The starting design is a nanobody modelled against a bacterial adenylyl-sulfate kinase, an enzyme of sulfate activation.

Target sequence: MSAQEGFALWLTGIPASGKSSITRELVKQLHARHVSVVVLESDEMRKILTPAPTYSDEERSQFYRALVLIGALIIRNGVNVIFDATANKRAYRDQARQTINKFVEAYVICPQDICIQRDPKGIYAQAALKIATNVPGSQAAYEPPVNPELTLDGQALPSLEAARIVDNLKQLLYI

Starting nanobody, numbered sequentially rather than by an antibody scheme: QVQLVESGGGLVQPGRSLRLSCAASGYTFSLRSMAWYRQAPGKQRELVASITKGSTPNYADSVKGRFTISRDNGKNTVYLQMNSLKPEDTAVYYCNVAGTNYWGQGTQVTVSS

Modelled complex:
């Protein structure tokens, strides 16, 4: 008989919305409750899967299919997964919802102006430079979730937002 | 947009049965887990049962063996079959899209002799 499946939590939101800060706090709080979790963070996964990225629609589609497969394999073996990834198209995240039985989508909201000011990875600055120098390859549009399980405040304390996720998982009996 | 409408509540004697229904609209029902909660006067709302999109049920200890949750994705409806009802099952029962703040209006169940 197979082990009981793990849960998946997908943290989505525009770049610099606070996803990674919330993820770090969530991992701490889950560990305190003796809940094992693996984080699949898109920037780290890209270093291996697409080390010379083009960011075309085809490449993104392939990348997120691989990410979801990896997460699903971990989950079928009884380990919980956090997807820390913008995954700009709704379809990429919906693929995970269709594949994984115990799935939670958390939408981290942050006004774009605030995200641009933060810009810890230089993503917005590099995109602005490409536009200013007339370089092809505009940023892909972000499609928010329609009915996410949770909506989180990217400007709130990450520990408080992580606690809201833990409460949600408890209500669902996933922990 | 999301709309959940409960039905099937009423006044019944202990030991009898009721079947609650929740008609859902405004979202892709087949891809979402659903839950029934209840709230007795003066008490906190508590989970009664949940059912995954793959139809795997979970139950609170207080109702295991007496209540059965089920779903019909063709009718966008989730059900709660409540057998061997006890006075302590008296509450307003709410349908919920599991893990979200989308709730129905509730239906009253009263178990009294």
């Amino acid at each position: 008989m197979s082990a009981q499946e793990g849960f998946a939590l997908w943290l989505t939101g525009i770049p610099a919305s606070g996803k990674s800060s919330i993820t770090r706090e969530l991992v701490k709080q889950l560990h305190a409750r003796h809940v094992s979790v693996v984080v699949l963070e898109s920037d780290e996964m890209r270093k291996i899967l697409t080390p010379a990225p083009t960011y075309s629609d085809e490449e993104r589609s392939q990348f997120y299919r691989a990410l979801v497969l990896i997460g699903a394999l971990i989950i079928r073996n009884g380990v919980n997964v956090i997807f820390d990834a913008t995954a700009n198209k709704r379809a990429y995240r919906d693929q995970a919802r269709q594949t994984i039985n115990k799935f939670v989508e958390a939408y981290v909201i942050c006004p774009q102006d605030i995200c641009i000011q933060r810009d810890p990875k230089g993503i917005y600055a590099q995109a602005a430079l490409k536009i200013a120098t007339n370089v092809p390859g505009s940023q892909a549009a972000y499609e928010p979730p329609v009915n996410p399980e949770l909506t989180l405040d990217g400007q709130a304390l990450p520990s408080l937002e992580a606690a809201r996720i833990v409460d949600n998982l408890k209500q669902l009996l996933y922990i | 947009q999301v709309q959940l409408v409960e039905s099937g509540g009423g006044l019944v004697q202990p030991g009898r049965s009721l079947r609650l229904s929740c008609a859902a609209s405004g979202y892709t029902f087949s891809l979402r887990s659903m839950a029934w909660y209840r709230q007795a006067p003066g008490k906190q709302r508590e989970l009664v049962a949940s059912i995954t999109k793959g139809s795997t049920p979970n139950y609170a200890d207080s109702v295991k063996g007496r209540f059965t949750i089920s779903r019909d994705n063709g009718k966008n409806t989730v059900y709660l079959q409540m057998n061997s009802l006890k006075p302590e099952d008296t509450a307003v029962y709410y349908c919920n899209v599991a893990g979200t703040n989308y709730w129905g209006q509730g239906t009253q169940v009263t178990v009294s002799s």

In the binder's CDR1, L31 rests against target R97 and Q98, while R32 lies against target R97 and N147, hydrogen-bonds to the N147 backbone and forms a salt bridge with target E149. In CDR2, T52 hydrogen-bonds to target N101, and K53 to the backbone of target R97 and I100. In CDR3, the G99 backbone hydrogen-bonds to target N168, T100 leans on target E149, and Y102 hydrogen-bonds to target N147. Framework L47 meets target L173.

All structures and outcomes here come from computation, with nothing measured in an assay. Each variant is built on the running best, initially the starting design, and compared with it. Swaps always refer to binder residues.

Problem: What would you expect L31Q+G54K to do to the strength of binding, if anything?

Solution: Probably strengthen it, and this variant becomes the running best. In CDR1, Q31 keeps the leucine's contact with target Q98, though not with R97. In CDR2, K54 lies against target N101, which glycine only grazed. Long, polar side chains plausibly suit this polar surface, but the gain cannot be assigned to either swap alone.

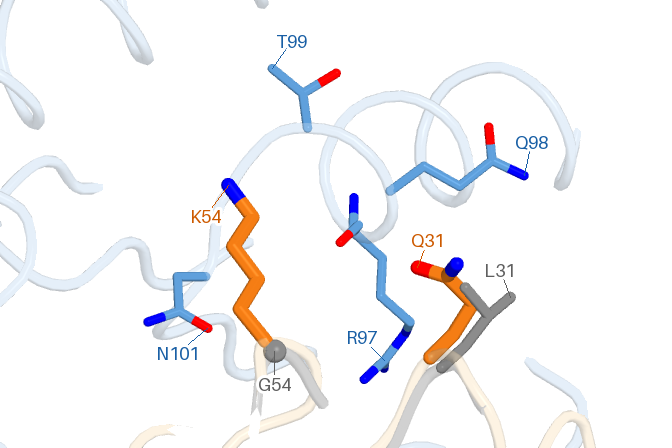
L31Q+G54K near target R97, Q98 and N101, with old side chains in gray, new ones in orange and target residues in blue. In every panel, a dashed line is a polar contact in that particular model; some don't hold up in repeat predictions, and the text doesn't count them.

Problem: Is predicted binding gained or reduced with T56K+Y102G?

Solution: Reduced, so both swaps are dropped. T56 in CDR2 only brushes target N101, whereas Y102 in CDR3 both presses against and hydrogen-bonds to target N147. Glycine offers neither ring nor hydroxyl, which may explain the loss, but the variant's placement is too uncertain to show new contacts.

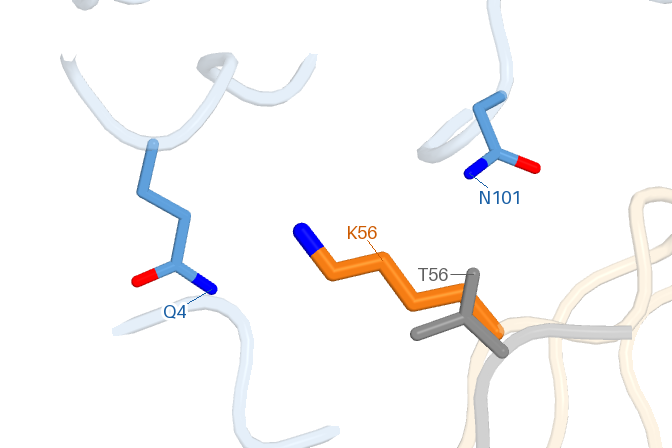
T56K with target Q4 and N101.

Problem: True or false: compared with the running best, S33Y+Y102K changes predicted binding very little.

Solution: False; predicted binding deteriorates sharply, and the variant is set aside. Tyrosine adds bulk in CDR1 where serine just reaches target Y174, and a flexible, charged lysine replaces the ring against target N147. With no reliable arrangement of the complex, either swap could be responsible.

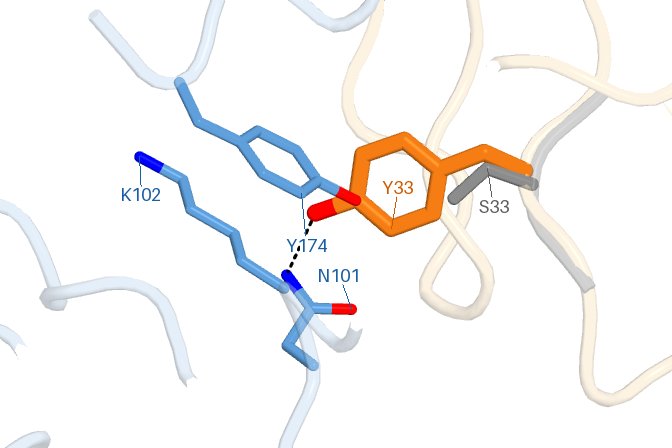
S33Y with target N101, K102 and Y174.

Problem: Evaluate how Q31G affects this binder compared with the running best.

Solution: It probably underperforms, so Q31 stays. Glutamine rests on target Q98, while glycine loses that contact and only skims target R97. This lone swap suggests that position 31 needs a side chain to reach the target helix, though glycine may also loosen the loop.

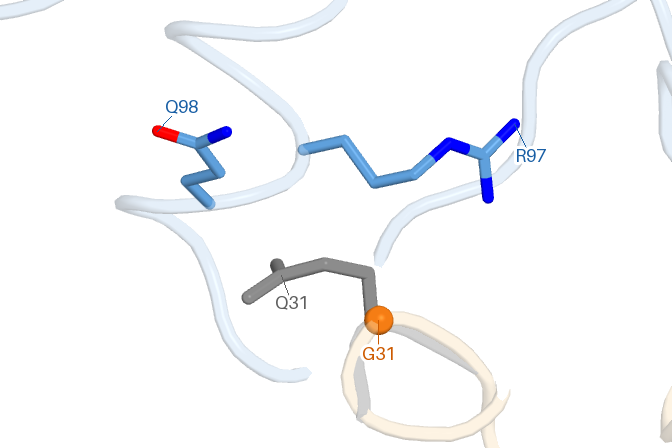
Q31G with target R97 and Q98.

Problem: Would Y27D+R32T make a stronger or a weaker predicted binder?

Solution: Much weaker, it seems, and neither swap is kept. Y27 in CDR1 has only a glancing contact with target N147, but R32 spans target R97, N147 and E149. Threonine is probably too short to do the same, although the new charge at 27 may also matter. The model cannot place this variant with confidence.

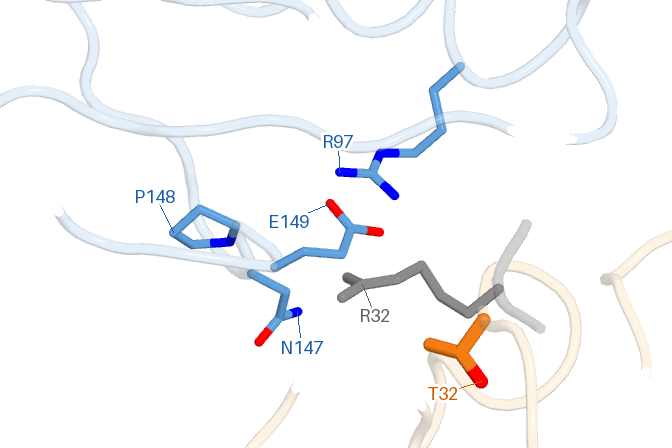
R32T with target R97, N147 and E149.

Problem: Could K53G+Y102R cost the binder some of its modelled grip on the target?

Solution: Yes, the predicted grip loosens, and the running best stands. G53 gives up the lysine's hydrogen bonds to the backbone of target R97 and I100, and its snug contact with target N101 fades. R102 still hydrogen-bonds to target N147 but no longer lies against it. New hydrogen bonds from binder S33 to target Y174 and binder T56 to target N101 apparently fail to compensate.

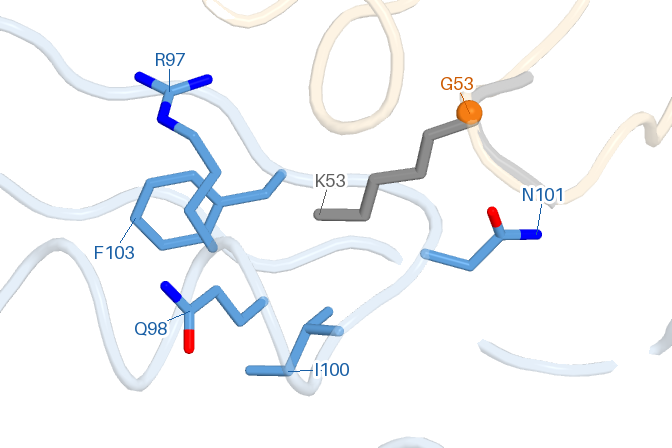
K53G with target R97, I100 and N101.

Problem: What would you expect R32P+G99F to do to the strength of binding?

Solution: Probably weaken it greatly, so the variant is discarded. No dependable complex emerges. Proline cannot reproduce arginine's reach across target R97, N147 and E149, and phenylalanine adds a ring where the G99 backbone approaches target N168. Lost contact and crowding are both plausible causes.

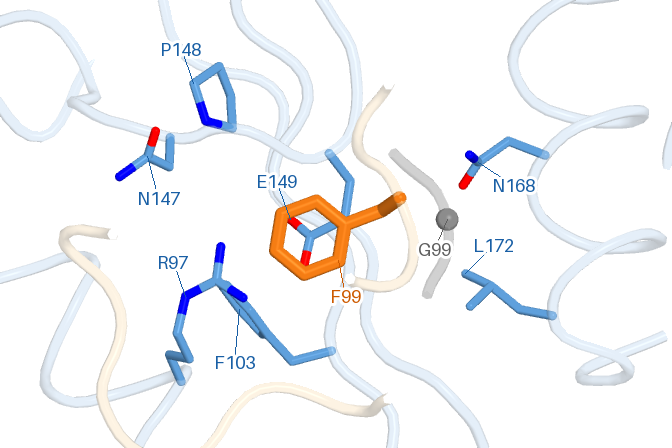
G99F laid onto the earlier design's pose, with target E149, N168 and L172.

Problem: Is predicted binding gained or reduced with T52S+G99Y?

Solution: Reduced by a wide margin, and both swaps are left behind. Serine retains the hydroxyl that could bond to target N101 but lacks threonine's methyl group for packing. Tyrosine is the bigger change and may not fit beside target N168. The variant has no trustworthy placement with which to check either idea.

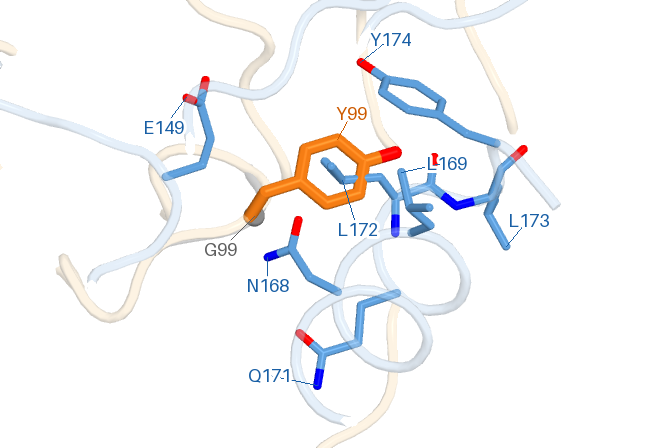
G99Y laid onto the earlier design's pose, with target E149, N168 and L172.

Problem: True or false: compared with the running best, S33Y+T100S changes predicted binding very little.

Solution: False; predicted binding deteriorates, and the variant is not kept. Y33 reaches much further than serine, hydrogen-bonding to the side chain and backbone of target N101 and lying against target N101, K102 and Y174. However, S100 only brushes target E149 and N168, where threonine sat firmly on E149, and binder K54 loses its contact with target N101. New contacts at one position need not improve the whole interface.

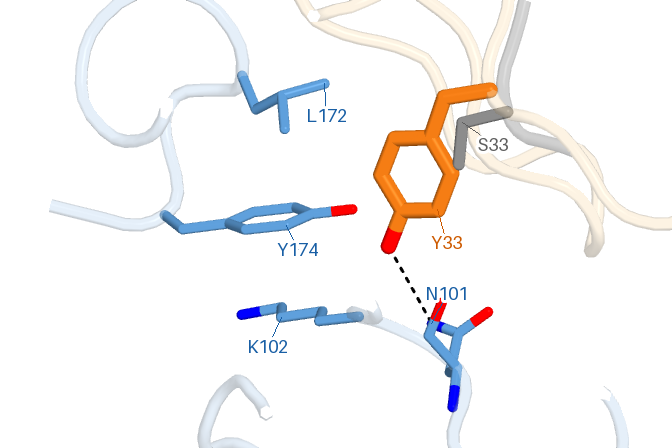
S33Y with target N101, K102 and Y174.

Problem: Evaluate how R32Y+K53Y affects this binder compared with the running best.

Solution: It probably underperforms by a long way, and the running best is unchanged. The swaps remove both the salt bridge from R32 to target E149 and the lysine that bonds to the backbone of target R97 and I100. The model finds no convincing fit, and this variant alone cannot tell the two effects apart.

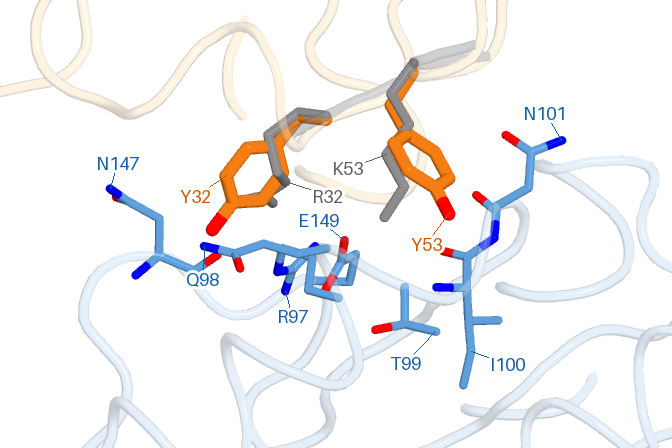
R32Y+K53Y laid onto the earlier design's pose, with target R97, I100, N147 and E149.

Problem: Would Y27G+G99D make a stronger or a weaker predicted binder?

Solution: Far weaker, it seems, so neither swap survives. Glycine removes a ring that hardly meets target N147 but may support CDR1. Aspartate adds bulk and negative charge near target N168 and the acidic E149. Both explanations are tentative, because the binder's position becomes uncertain.

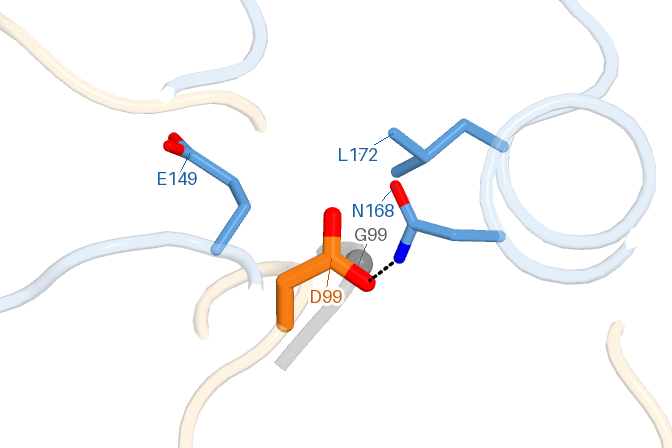
G99D with target E149, N168 and L172.

Problem: Could R32Y cost the binder some of its modelled grip on the target?

Solution: No, the predicted grip tightens, and this is the new running best. Y32 keeps the hydrogen bond to the target N147 backbone and lies across target R97, N147 and E149. Binder S33 also gains a hydrogen bond to target Y174. The salt bridge is gone, but so is the positive charge next to target R97, so a large neutral ring appears to suit this mixed-charge patch better. The result points to K53Y, alone or in combination, as the trouble in R32Y+K53Y.

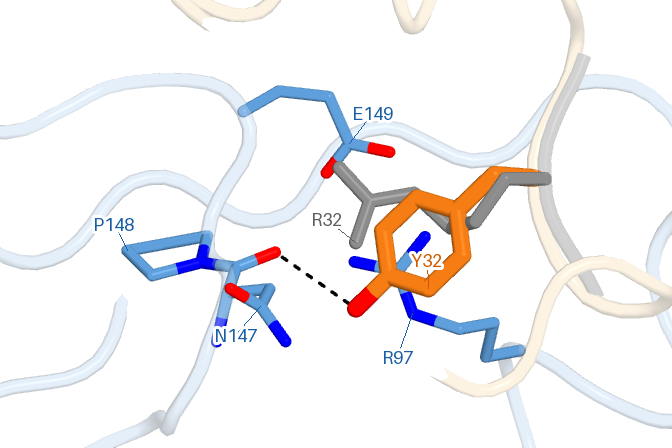
R32Y with target R97, N147 and E149.

Problem: What would you expect Y32N to do to the strength of binding?

Solution: Probably weaken it severely, so Y32 stays. The model no longer settles on a credible complex. Asparagine can form hydrogen bonds but is likely too small to cover target R97, N147 and E149. Reach seems to matter here, since both arginine and tyrosine span the patch.

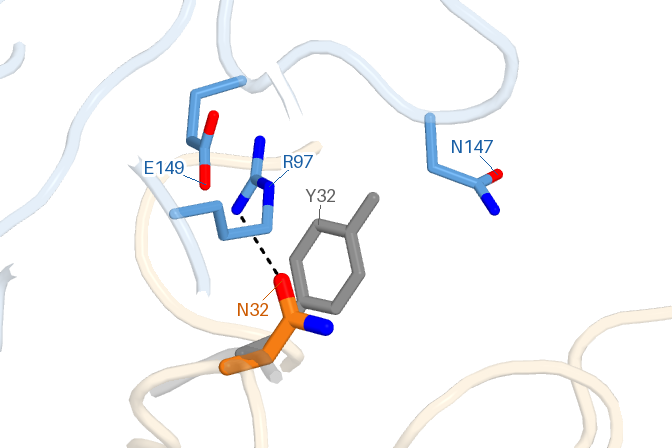
Y32N with target R97, N147 and E149.

Problem: Is predicted binding gained or reduced with S50A+Y102T?

Solution: Reduced heavily, and the variant is dropped. Neither new residue stays in contact with the target. S50 in CDR2 only grazed target L172 and L173, whereas Y102 lay against target N147 and hydrogen-bonded to it. Threonine's short reach is the likelier cause, though the swaps are not tested separately.

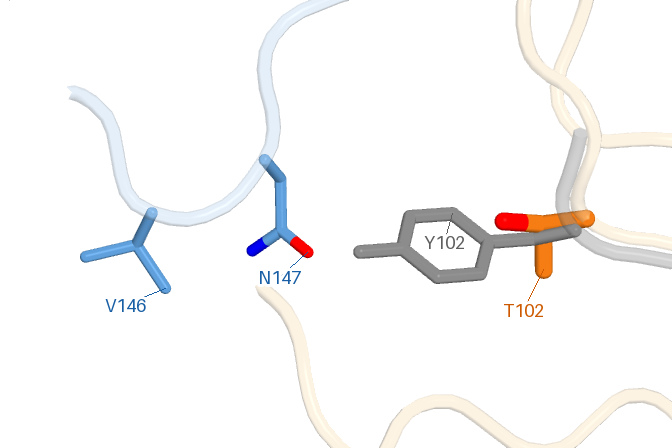
Y102T with target V146 and N147.

Problem: True or false: compared with the running best, N58T changes predicted binding very little.

Solution: True, and the running best keeps N58. Both asparagine and threonine rest on target L173 from this CDR2 position, which suggests that either small polar side chain will do. The hydrogen bond from binder S33 to target Y174 disappears without an evident penalty.

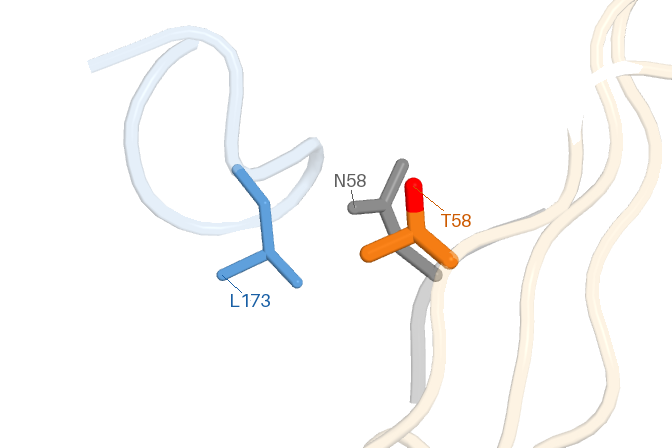
N58T with target L173.

Problem: Evaluate how S33E+S55G affects this binder compared with the running best.

Solution: It probably outperforms the running best, and it takes over that role. E33 hydrogen-bonds to target Y174, as serine did, and position 55 in CDR2 has no lasting target contact before or after. The contacts do not explain the gain. A carboxylate may be a better partner for the tyrosine, or glycine may ease the CDR2 turn.

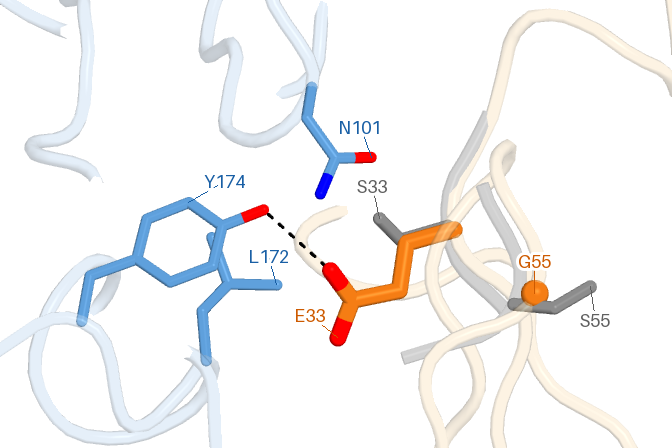
S33E+S55G with target N101, L172 and Y174.

Problem: Would A98N make a stronger or a weaker predicted binder?

Solution: Much weaker, it seems, so A98 remains. In CDR3, alanine lightly touches target E149 and L172, whereas asparagine presses against L172. Added contact alone does not explain a loss, but a larger, polar amide may be poorly accommodated against this hydrophobic leucine.

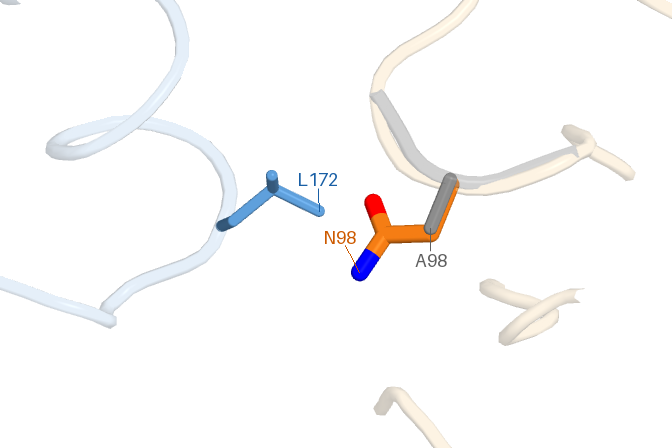
A98N with target L172.

Problem: Could T52R+G99P cost the binder some of its modelled grip on the target?

Solution: Yes, the predicted grip loosens drastically, and both swaps are rejected. Arginine is far larger than the threonine that fits against target N101. Proline stiffens CDR3 and lacks a backbone NH, so it may disrupt the hydrogen bond to target N168. No reliable placement is available to separate these effects.

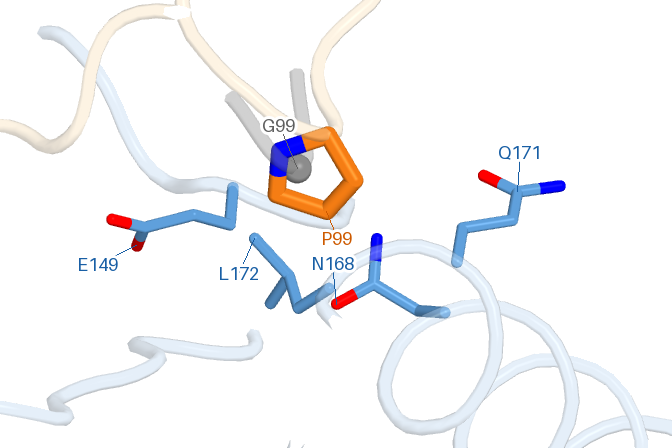
G99P laid onto the earlier design's pose, with target E149, N168 and L172.

The best design overall carries L31Q+R32Y+S33E+G54K+S55G. It is predicted to bind far better than the starting design, with moderate confidence in the modelled interface.

Final sequence: QVQLVESGGGLVQPGRSLRLSCAASGYTFSQYEMAWYRQAPGKQRELVASITKKGTPNYADSVKGRFTISRDNGKNTVYLQMNSLKPEDTAVYYCNVAGTNYWGQGTQVTVSS

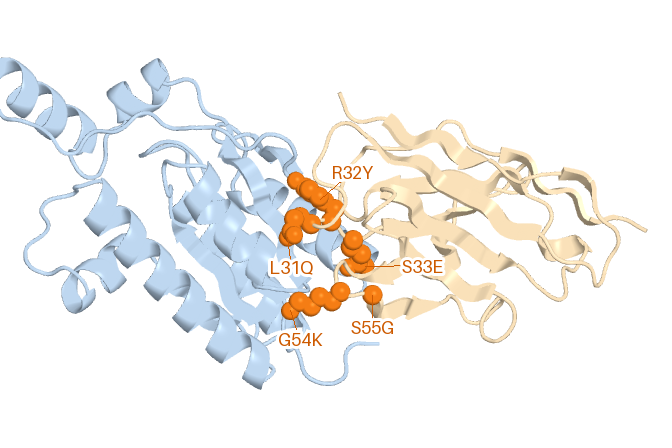
The whole final complex, with the target in pale blue, the binder in pale orange and side chains that differ from the start as orange spheres.

Against this target, the predictions favor a large, neutral aromatic residue at binder position 32, covering target R97, N147 and E149 and bonding to the N147 backbone. Beside it, they favor a side chain such as glutamine at 31 to meet target Q98, and they accommodate glutamate at 33 as a partner for target Y174. In CDR2, the preferred arrangement has compact T52 bonding to target N101, K54 resting on that residue, and long K53 reaching the backbone of target R97 and I100. Binder L47 and N58 lie against target L173, with threonine about as good at 58.

In CDR3, the predictions favor small A98 near target L172, G99 with its backbone bonded to target N168, T100 against target E149, and Y102 supplying both ring and hydrogen bond at target N147. The clearest things to avoid, each shown by a lone swap, are glycine at 31 and asparagine at 32 or 98. Replacing T52, K53, G99, T100 or Y102 also looks unfavorable, although that evidence comes only from paired swaps.